The site on this DUF4754 family protein from Escherichia coli mixes acidic, neutral polar and hydrophobic side chains along a helix and the loop that follows it. A binder has to cover the hydrophobic parts while replacing the water that it strips from the charged ones.

Target sequence: MNNHYKQLVNLLLERHSFSLAKTNGENKTAADNSLILGLSGLQRAAFCADDSEALTEINELISQMDIDGYIQPYNLAVV

The binder is an antibody Fv with heavy (HC) and light (LC) chains, starting from: VH: EVQLLESGGGVVQPGGSLRLSCAASGFTLSRYLMNWVRQAPGRGLEWVSAIKANTDDAYYADSVKGRFTISRDNSKNTLYLQMNSLRAEDTAVYYCAKSAGSRSRKRSDSDRDYWGQGTLVTVSS VL: DIVMTQSPLSLPVTPGEPASISCRSSQSSQDGGRIQRFDWYLQKPGQSPQLLIYLVSNRASGVPDRFSGSGSGTDFTLKISRVEAEDVGVYYCMQSIQFPFTFGQGTRLEIK

The two are predicted to dock like this:
Amino acid sequence: MNNHYKQLVNLLLERHSFSLAKTNGENKTAADNSLILGLSGLQRAAFCADDSEALTEINELISQMDIDGYIQPYNLAVV
Amino acid sequence: EVQLLESGGGVVQPGGSLRLSCAASGFTLSRYLMNWVRQAPGRGLEWVSAIKANTDDAYYADSVKGRFTISRDNSKNTLYLQMNSLRAEDTAVYYCAKSAGSRSRKRSDSDRDYWGQGTLVTVSS
Amino acid sequence: DIVMTQSPLSLPVTPGEPASISCRSSQSSQDGGRIQRFDWYLQKPGQSPQLLIYLVSNRASGVPDRFSGSGSGTDFTLKISRVEAEDVGVYYCMQSIQFPFTFGQGTRLEIK
């Protein structure tokens, strides 16, 4: 998956983390739903671009959030 | 180094209760789906319970639902299994397990699974 | 609940020969577009289980490339290209598509 998708995923995760911290976790259901909606938008973008690698990885992130409840951010440190 | 250390097993009468503990080190327990898996002597693995990351959302096998309660104490980085109304069929080694990452591309060693050594629970009349 | 059915349940193998273990799920993971959260575990004698394969075909860290996983829908296979003495143990498939998670019955691999 290219770094543009990874950056967008990290921004969604950062927004999600900030939203949870702001309410001390009381808005977890709404915050989780917003994160999944954002990831579904990226999923649609990957599908429309015929980017099967990105589509697979974004589908895994959605499943990970739905089942595990946490997504590890991408490490995008410069080499 | 990642470690999971189970404790609290022992011999108990039918109808009795036990609380199992799983002390985690080398990772933040609340960031992962945590599981209890059991294995009766000479038998296969049976998933018992899980608790999702960053929440108290808990799930149970039908065989233990209503009798067992999974929980965690984030300040102690410890997972628990409260077992009530124990039956002979609950006799097993109980493992604490951290799920591996759910991604086809590995990112770090923290994406591997980890299992404790197990703690034996014997329910005998 | 998703039922996972393994075959064979007992698998005697000559060292150096290939081995294959099948697992069938009672529900397809691809129904509704879900990711195939399907794993293989090995429990060596006297040890805790360890992950071999996750998400159908991905080898866990440190797992030799003689182990491979494949499959889709309801049918999944673990293959060992050349069995070694250290591969002895019980192999389990597991689904984590939905709660409750479920294991197969196990396949005991042993040396002839």
């Amino acid at each position: 998956m290219n770094n543009h998708y990874k950056q967008l995923v990290n921004l969604l995760l950062e927004r999600h983390s900030f939203s949870l911290a702001k309410t001390n976790g009381e808005n977890k259901t709404a915050a989780d739903n917003s994160l999944i909606l954002g990831l579904s938008g990226l999923q649609r973008a990957a599908f429309c671009a015929d980017d099967s690698e990105a589509l697979t990885e974004i589908n895994e992130l959605i499943s990970q959030m739905d089942i595990d409840g946490y997504i590890q951010p991408y490490n995008l440190a410069v080499v | 180094e990642v470690q999971l250390l189970e404790s609290g097993g022992g011999v108990v009468q039918p109808g009795g209760s036990l609380r199992l503990s799983c002390a985690a080190s080398g990772f933040t327990l609340s960031r992962y789906l945590m599981n209890w898996v059991r294995q009766a002597p000479g038998r296969g693995l049976e998933w018992v319970s899980a608790i999702k990351a960053n929440t108290d959302d808990a799930y149970y096998a039908d065989s233990v639902k209503g009798r067992f309660t999974i929980s965690r104490d984030n300040s102690k980085n410890t997972l628990y299994l409260q077992m009530n109304s124990l039956r002979a069929e609950d006799t097993a080694v109980y493992y604490c397990a951290k799920s591996a990452g759910s991604r086809s591309r590995k990112r770090s060693d923290s994406d591997r699974d980890y299992w404790g050594q197990g703690t034996l629970v014997t329910v005998s009349s | 609940d998703i039922v996972m059915t393994q075959s064979p349940l007992s698998l005697p193998v000559t060292p150096g020969e290939p081995a294959s273990i099948s697992c069938r799920s009672s529900q397809s993971s691809q129904d509704g577009g879900r990711i195939q959260r399907f794993d293989w575990y090995l429990q060596k004698p006297g040890q805790s289980p360890q992950l071999l394969i996750y998400l159908v075909s991905n080898r866990a860290s440190g797992v030799p490339d003689r182990f491979s996983g494949s499959g889709s829908g309801t049918d999944f296979t673990l293959k060992i290209s050349r069995v070694e003495a250290e591969d002895v143990g019980v192999y389990y498939c597991m689904q984590s598509i939905q709660f409750p998670f479920t294991f197969g019955q196990g396949t005991r691999l042993e040396i002839k």

Numbering is sequential along each chain, and residues without a chain label are the target's. All structures and binding changes here are computational predictions, not observations. Each trial mutates the running best and is compared with it.

## Trial 1

HC L33N replaces a CDR-H1 leucine that lies against D68, and LC I97V shortens a CDR-L3 residue that grazes I67. The modelled interface deteriorates sharply, and no reliable binding pose emerges. Both mutations remove hydrocarbon beside the end of the helix, which may loosen the fit, but their effects cannot be separated.

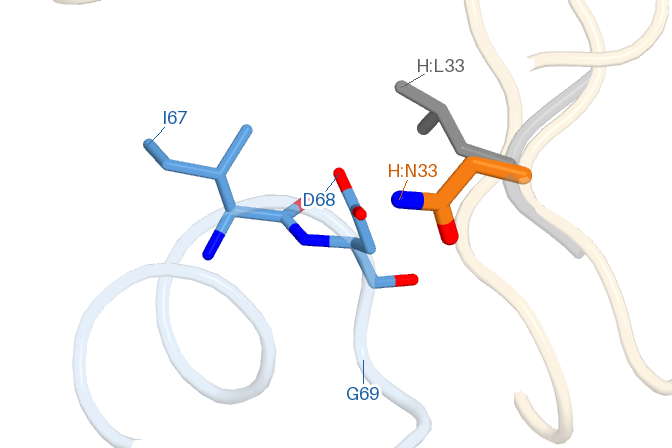
HC L33N overlaid on the earlier pose near I67, D68 and G69, with the old side chain gray, the new one orange and target residues blue. Throughout, dashed lines are the polar contacts of just the one model drawn; the description keeps to bonds found in a majority of the models.

## Trial 2

HC R31L changes a residue resting on Y70, and LC I97E puts an acid near I67. LC R37K alters a CDR-L1 arginine that hydrogen-bonds to S63, covers I67 and forms a salt bridge with D68. A large deterioration follows, leaving the modelled complex uncertain. Losing either arginine, or adding negative charge near an acidic helix, could be responsible.

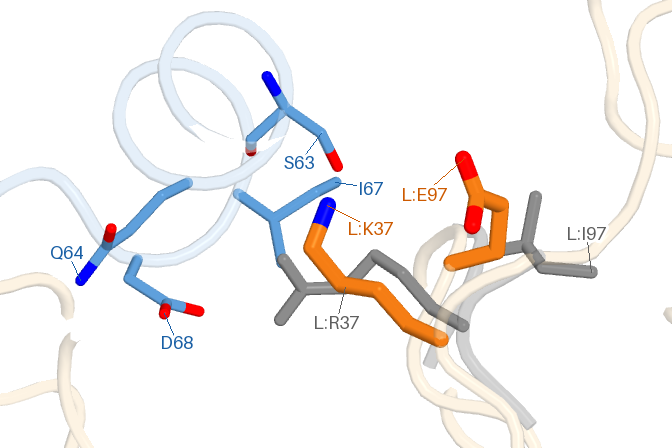
LC R37K and I97E overlaid on the earlier pose, with S63, Q64, I67 and D68.

## Trial 3

HC K52F replaces a CDR-H2 lysine that lies along I67 and hydrogen-bonds to the D66 backbone. It comes with HC S104K, at a CDR-H3 serine bonded to E60, and LC R37D, at the partner of D68. The modelled interface deteriorates badly, with no dependable pose. Phenylalanine cannot donate the lysine's hydrogen bond and aspartate would repel D68, so several causes are plausible.

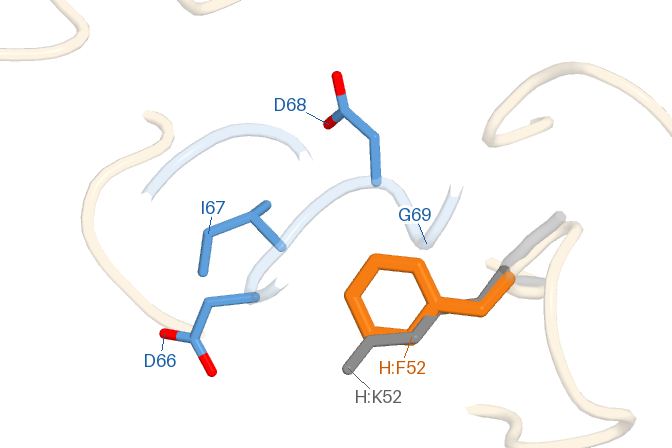
HC K52F overlaid on the earlier pose beside D66, I67, D68 and G69.

## Trial 4

HC S104G removes a side chain that, together with its backbone, hydrogen-bonds to E60. LC F101M replaces a ring that touches I67. Together they cause a steep deterioration, and the model cannot place the binder with confidence. Glycine lacks the hydroxyl and methionine is more flexible than the ring; either may weaken the fit.

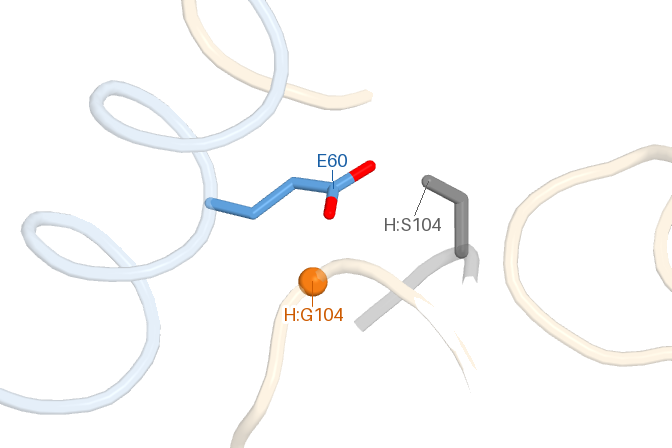
HC S104G overlaid on the earlier pose next to E60.

## Trial 5

LC S96W enlarges a CDR-L3 serine that only brushes I67. The modelled interface deteriorates greatly, with no convincing pose. Since the serine offers little direct contact to lose, the likelier cause is a lack of room for the indole.

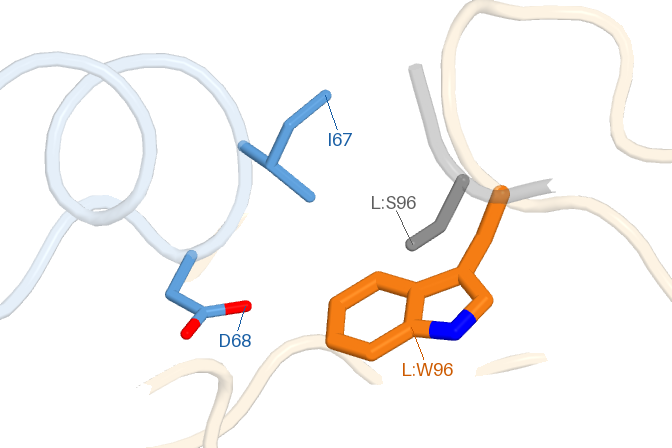
LC S96W with I67 and D68.

## Trial 6

HC Y32H changes a residue in faint contact with Q72, HC L33F enlarges the leucine against D68, and LC R37M removes the charge paired with D68. Again the modelled interface deteriorates sharply and the pose is unresolved. The combination may crowd D68 while depriving it of a counter-charge.

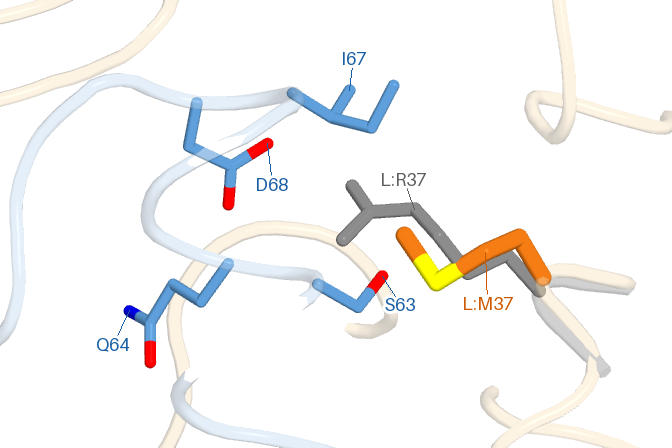
LC R37M overlaid on the earlier pose, with S63, Q64, I67 and D68.

## Trial 7

HC R103I replaces an arginine that touches L61 and hydrogen-bonds to Q64, while LC R37N shortens the residue spanning S63, I67 and D68. The deterioration is large, and no trustworthy complex is predicted. Both replacements give up reach and positive charge, which probably suits this acidic helix poorly.

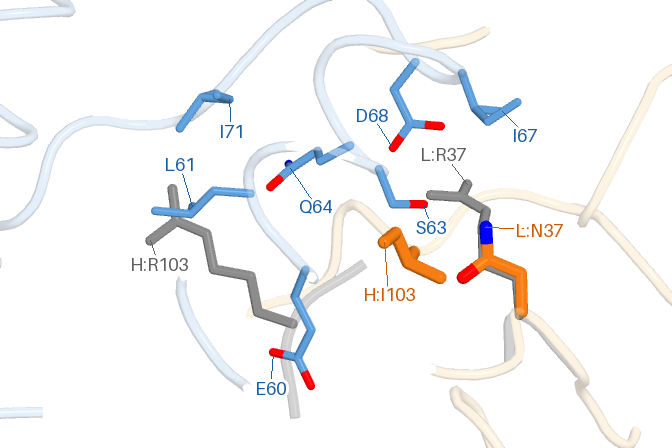
HC R103I and LC R37N overlaid on the earlier pose, with E60, L61, Q64, I67 and D68.

## Trial 8

HC A53F enlarges an alanine that sits against G69 and Y70 and shares a backbone-to-backbone hydrogen bond with D68. HC N54A trims a neighbor that skims K28, G69 and Y70. The modelled interface deteriorates severely, without a settled pose. A ring may prevent the close approach of the backbones, although the lost asparagine could also matter.

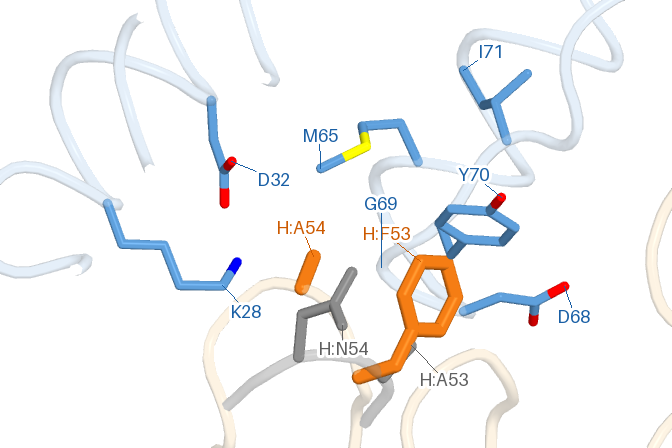
HC A53F and N54A overlaid on the earlier pose, with K28, D68, G69 and Y70.

## Trial 9

HC R105K alters a residue salt-bridged to E53, and LC R37Y puts a ring in place of the arginine at I67 and D68. The result is another large deterioration, with the modelled pose in doubt. Lysine keeps its charge whereas tyrosine is neutral, making the LC mutation the stronger suspect, though it is not tested alone.

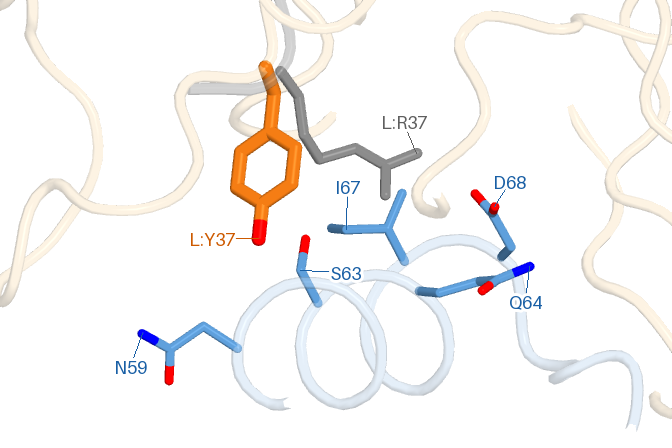
LC R37Y overlaid on the earlier pose, with S63, Q64, I67 and D68.

## Trial 10

In CDR-L1, LC G33S changes a glycine with no steady target contact, and LC I35P replaces an isoleucine lying across N59, E60 and S63. The modelled interface improves, and both mutations enter the running best.

LC S33 lightly meets N59, and LC P35 keeps the contacts with E60 and S63. Elsewhere, LC R34 gains a salt bridge with D66 and HC R103 settles against Q64. Replacing a glycine and adding a proline both restrict the backbone, so the pair may hold the loop in a shape that presents LC R34 to the helix.

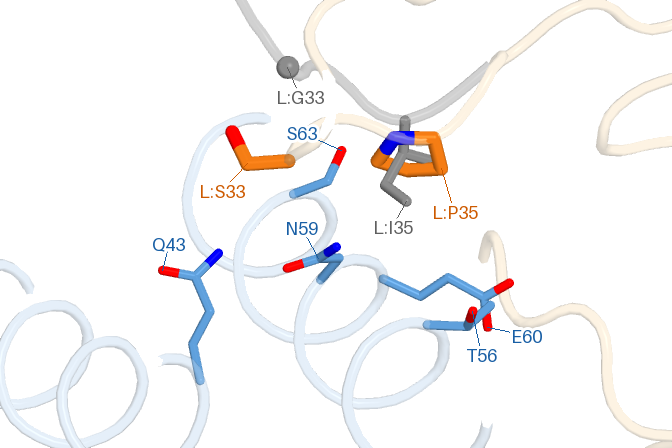
LC I35P and G33S with N59, E60 and S63.

## Trial 11

LC R37K is now made alone, where the arginine covers I67 and pairs with D68. The modelled interface deteriorates drastically, and the pose becomes unreliable. Positive charge is evidently not enough. Arginine's longer reach and flat guanidinium group probably let it serve both target residues, consistent with the poor results of the earlier variants that replace it.

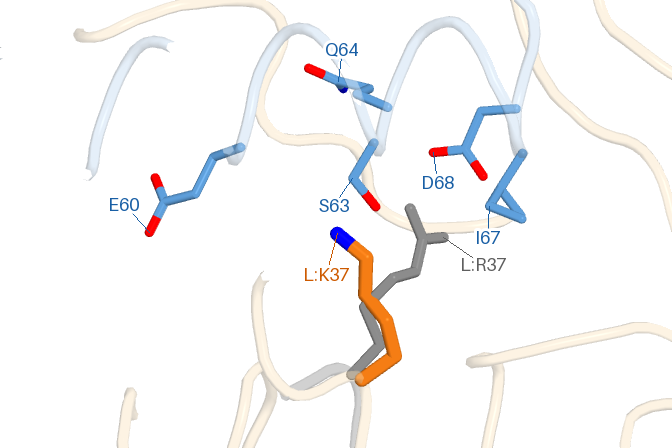
LC R37K overlaid on the earlier pose, with S63, Q64, I67 and D68.

## Trial 12

HC L33V shortens the leucine against D68, and HC S102T adds a methyl group to a serine that now only grazes E60, Q64 and D68. Although both mutations are conservative, the modelled interface deteriorates greatly. The new residues keep the same partners, but LC F99 loses its contact with I67. Branching close to the backbone may disturb the local fit, though the contacts hardly explain so large an effect.

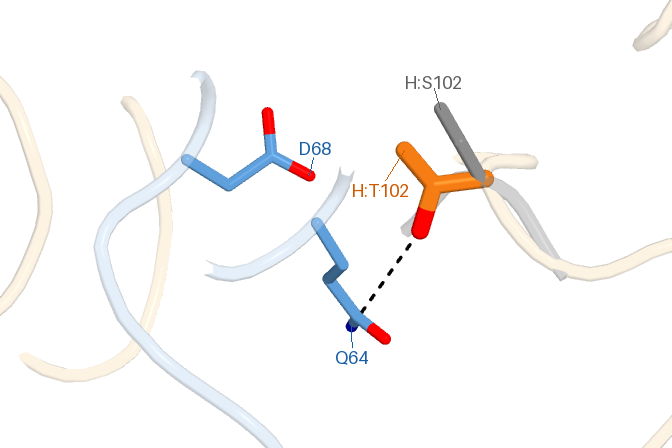
HC S102T with Q64 and D68.

## Trial 13

HC L33W places the largest side chain where leucine meets D68. A major deterioration results, and no credible pose is found. The indole probably does not fit. Smaller replacements have also fared poorly, albeit alongside other mutations, which suggests a space matched to leucine's shape.

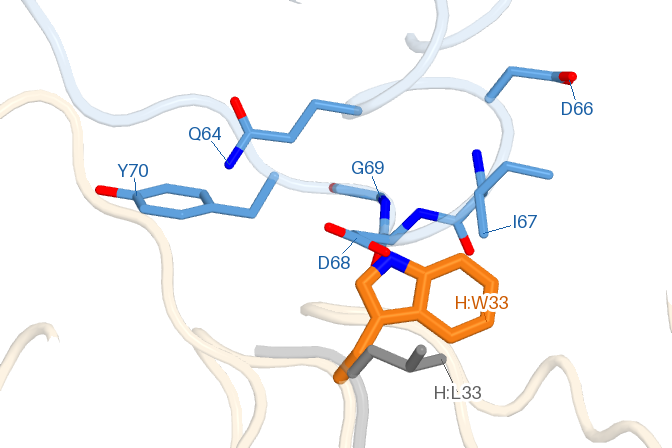
HC L33W overlaid on the earlier pose, with Q64, I67, D68 and Y70.

## Trial 14

HC T55S trims a threonine touching K28, while HC R112Y and LC G32P change residues without steady target contacts. The modelled interface improves, and all three are carried forward.

HC S55 still touches K28, and the other two remain out of steady contact. The gains lie in CDR-H3: HC S99 hydrogen-bonds to D68, and HC S102 rests against E60 and hydrogen-bonds to S63. HC R103 loses its packing against Q64. An indirect effect on loop shape is plausible, but no single mutation can be credited.

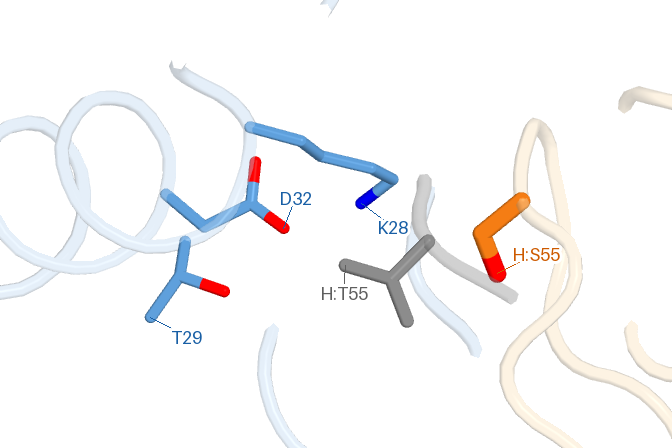
HC T55S with K28, T29 and D32.

## Trial 15

HC D113A removes a carboxylate near the base of CDR-H3 that makes no steady contact with the target. This brings an improvement in the modelled interface, and the variant becomes the running best. The alanine makes no steady contact either, but HC R103 regains its packing against Q64. Removing the charge may ease repulsion from the acidic site or let the loop settle differently.

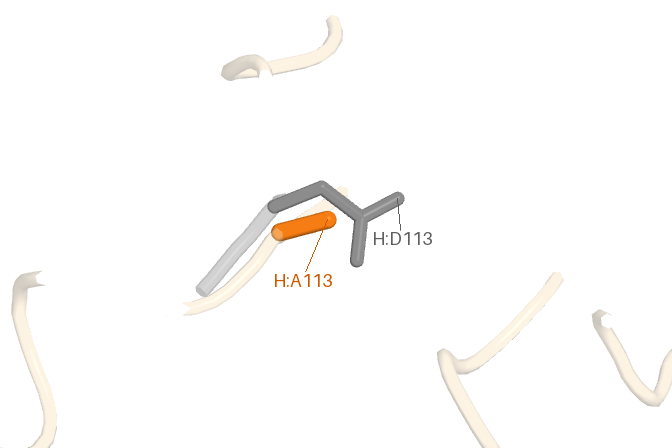
HC D113A, with no target residue close enough to be drawn.

## Trial 16

HC L33K puts a positive charge in place of the leucine at D68. LC R34Y replaces an arginine that lies against S63 and D66 and forms a salt bridge with the latter. The modelled interface deteriorates sharply, leaving no well-defined pose. Tyrosine cannot keep the salt bridge, and lysine may fit the leucine's space poorly despite the nearby acid.

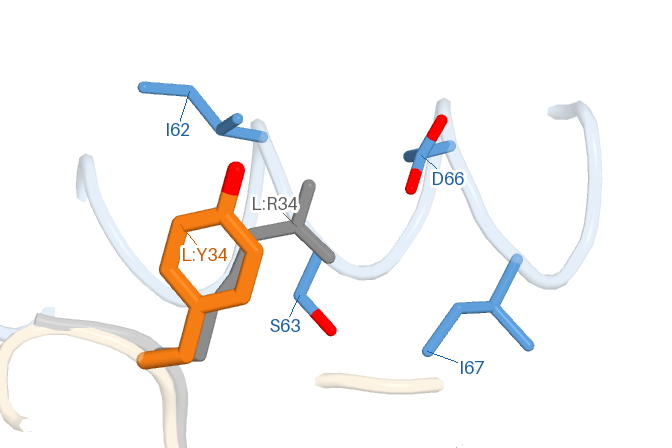
LC R34Y overlaid on the earlier pose, with I62, S63, D66 and I67.

## The resulting design

The best design is that of trial 15, carrying HC T55S, R112Y and D113A and LC G32P, G33S and I35P. Its modelled interface is greatly improved over the start and is predicted with confidence.

Final sequence: VH: EVQLLESGGGVVQPGGSLRLSCAASGFTLSRYLMNWVRQAPGRGLEWVSAIKANSDDAYYADSVKGRFTISRDNSKNTLYLQMNSLRAEDTAVYYCAKSAGSRSRKRSDSDYAYWGQGTLVTVSS VL: DIVMTQSPLSLPVTPGEPASISCRSSQSSQDPSRPQRFDWYLQKPGQSPQLLIYLVSNRASGVPDRFSGSGSGTDFTLKISRVEAEDVGVYYCMQSIQFPFTFGQGTRLEIK

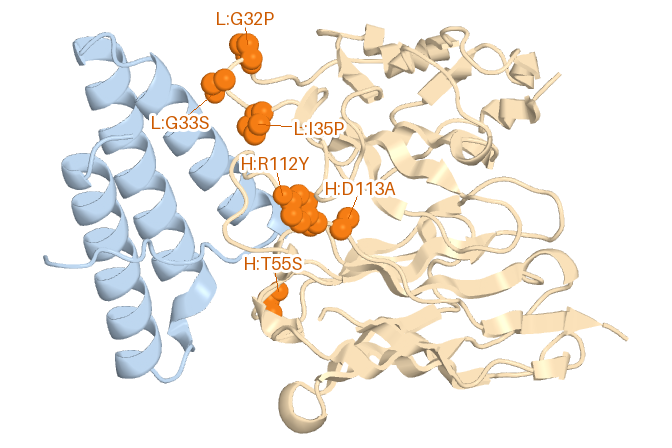
The whole final complex, with the target pale blue, the binder pale orange and the mutated side chains as orange spheres.

The predictions favor arginines facing the acids of the helix. LC R37 pairs with D68 while covering I67, LC R34 pairs with D66, and HC R103 pairs with E57 and E60 while hydrogen-bonding to Y74. The evidence is most direct for LC R37, where even lysine is a poor substitute. Small hydroxyl side chains fill in around them, with HC S99 bonding to D68, HC S102 to S63 and HC S104 to E60.

Where the helix turns into the loop, the predictions favor a close fit: leucine at HC 33, a lysine at HC 52 that reaches the D66 backbone, and a small residue at HC 53, whose backbone bonds to that of D68. HC R31 and R107 extend the interface to Y70, Q72 and P73. Tryptophan at HC 33 or LC 96 is best avoided, as is replacing the arginines that pair with D66 and D68. The predicted gains come from designs that keep these core residues and adjust the supporting loops, with fewer glycines and added prolines in CDR-L1 and no acid at HC 113.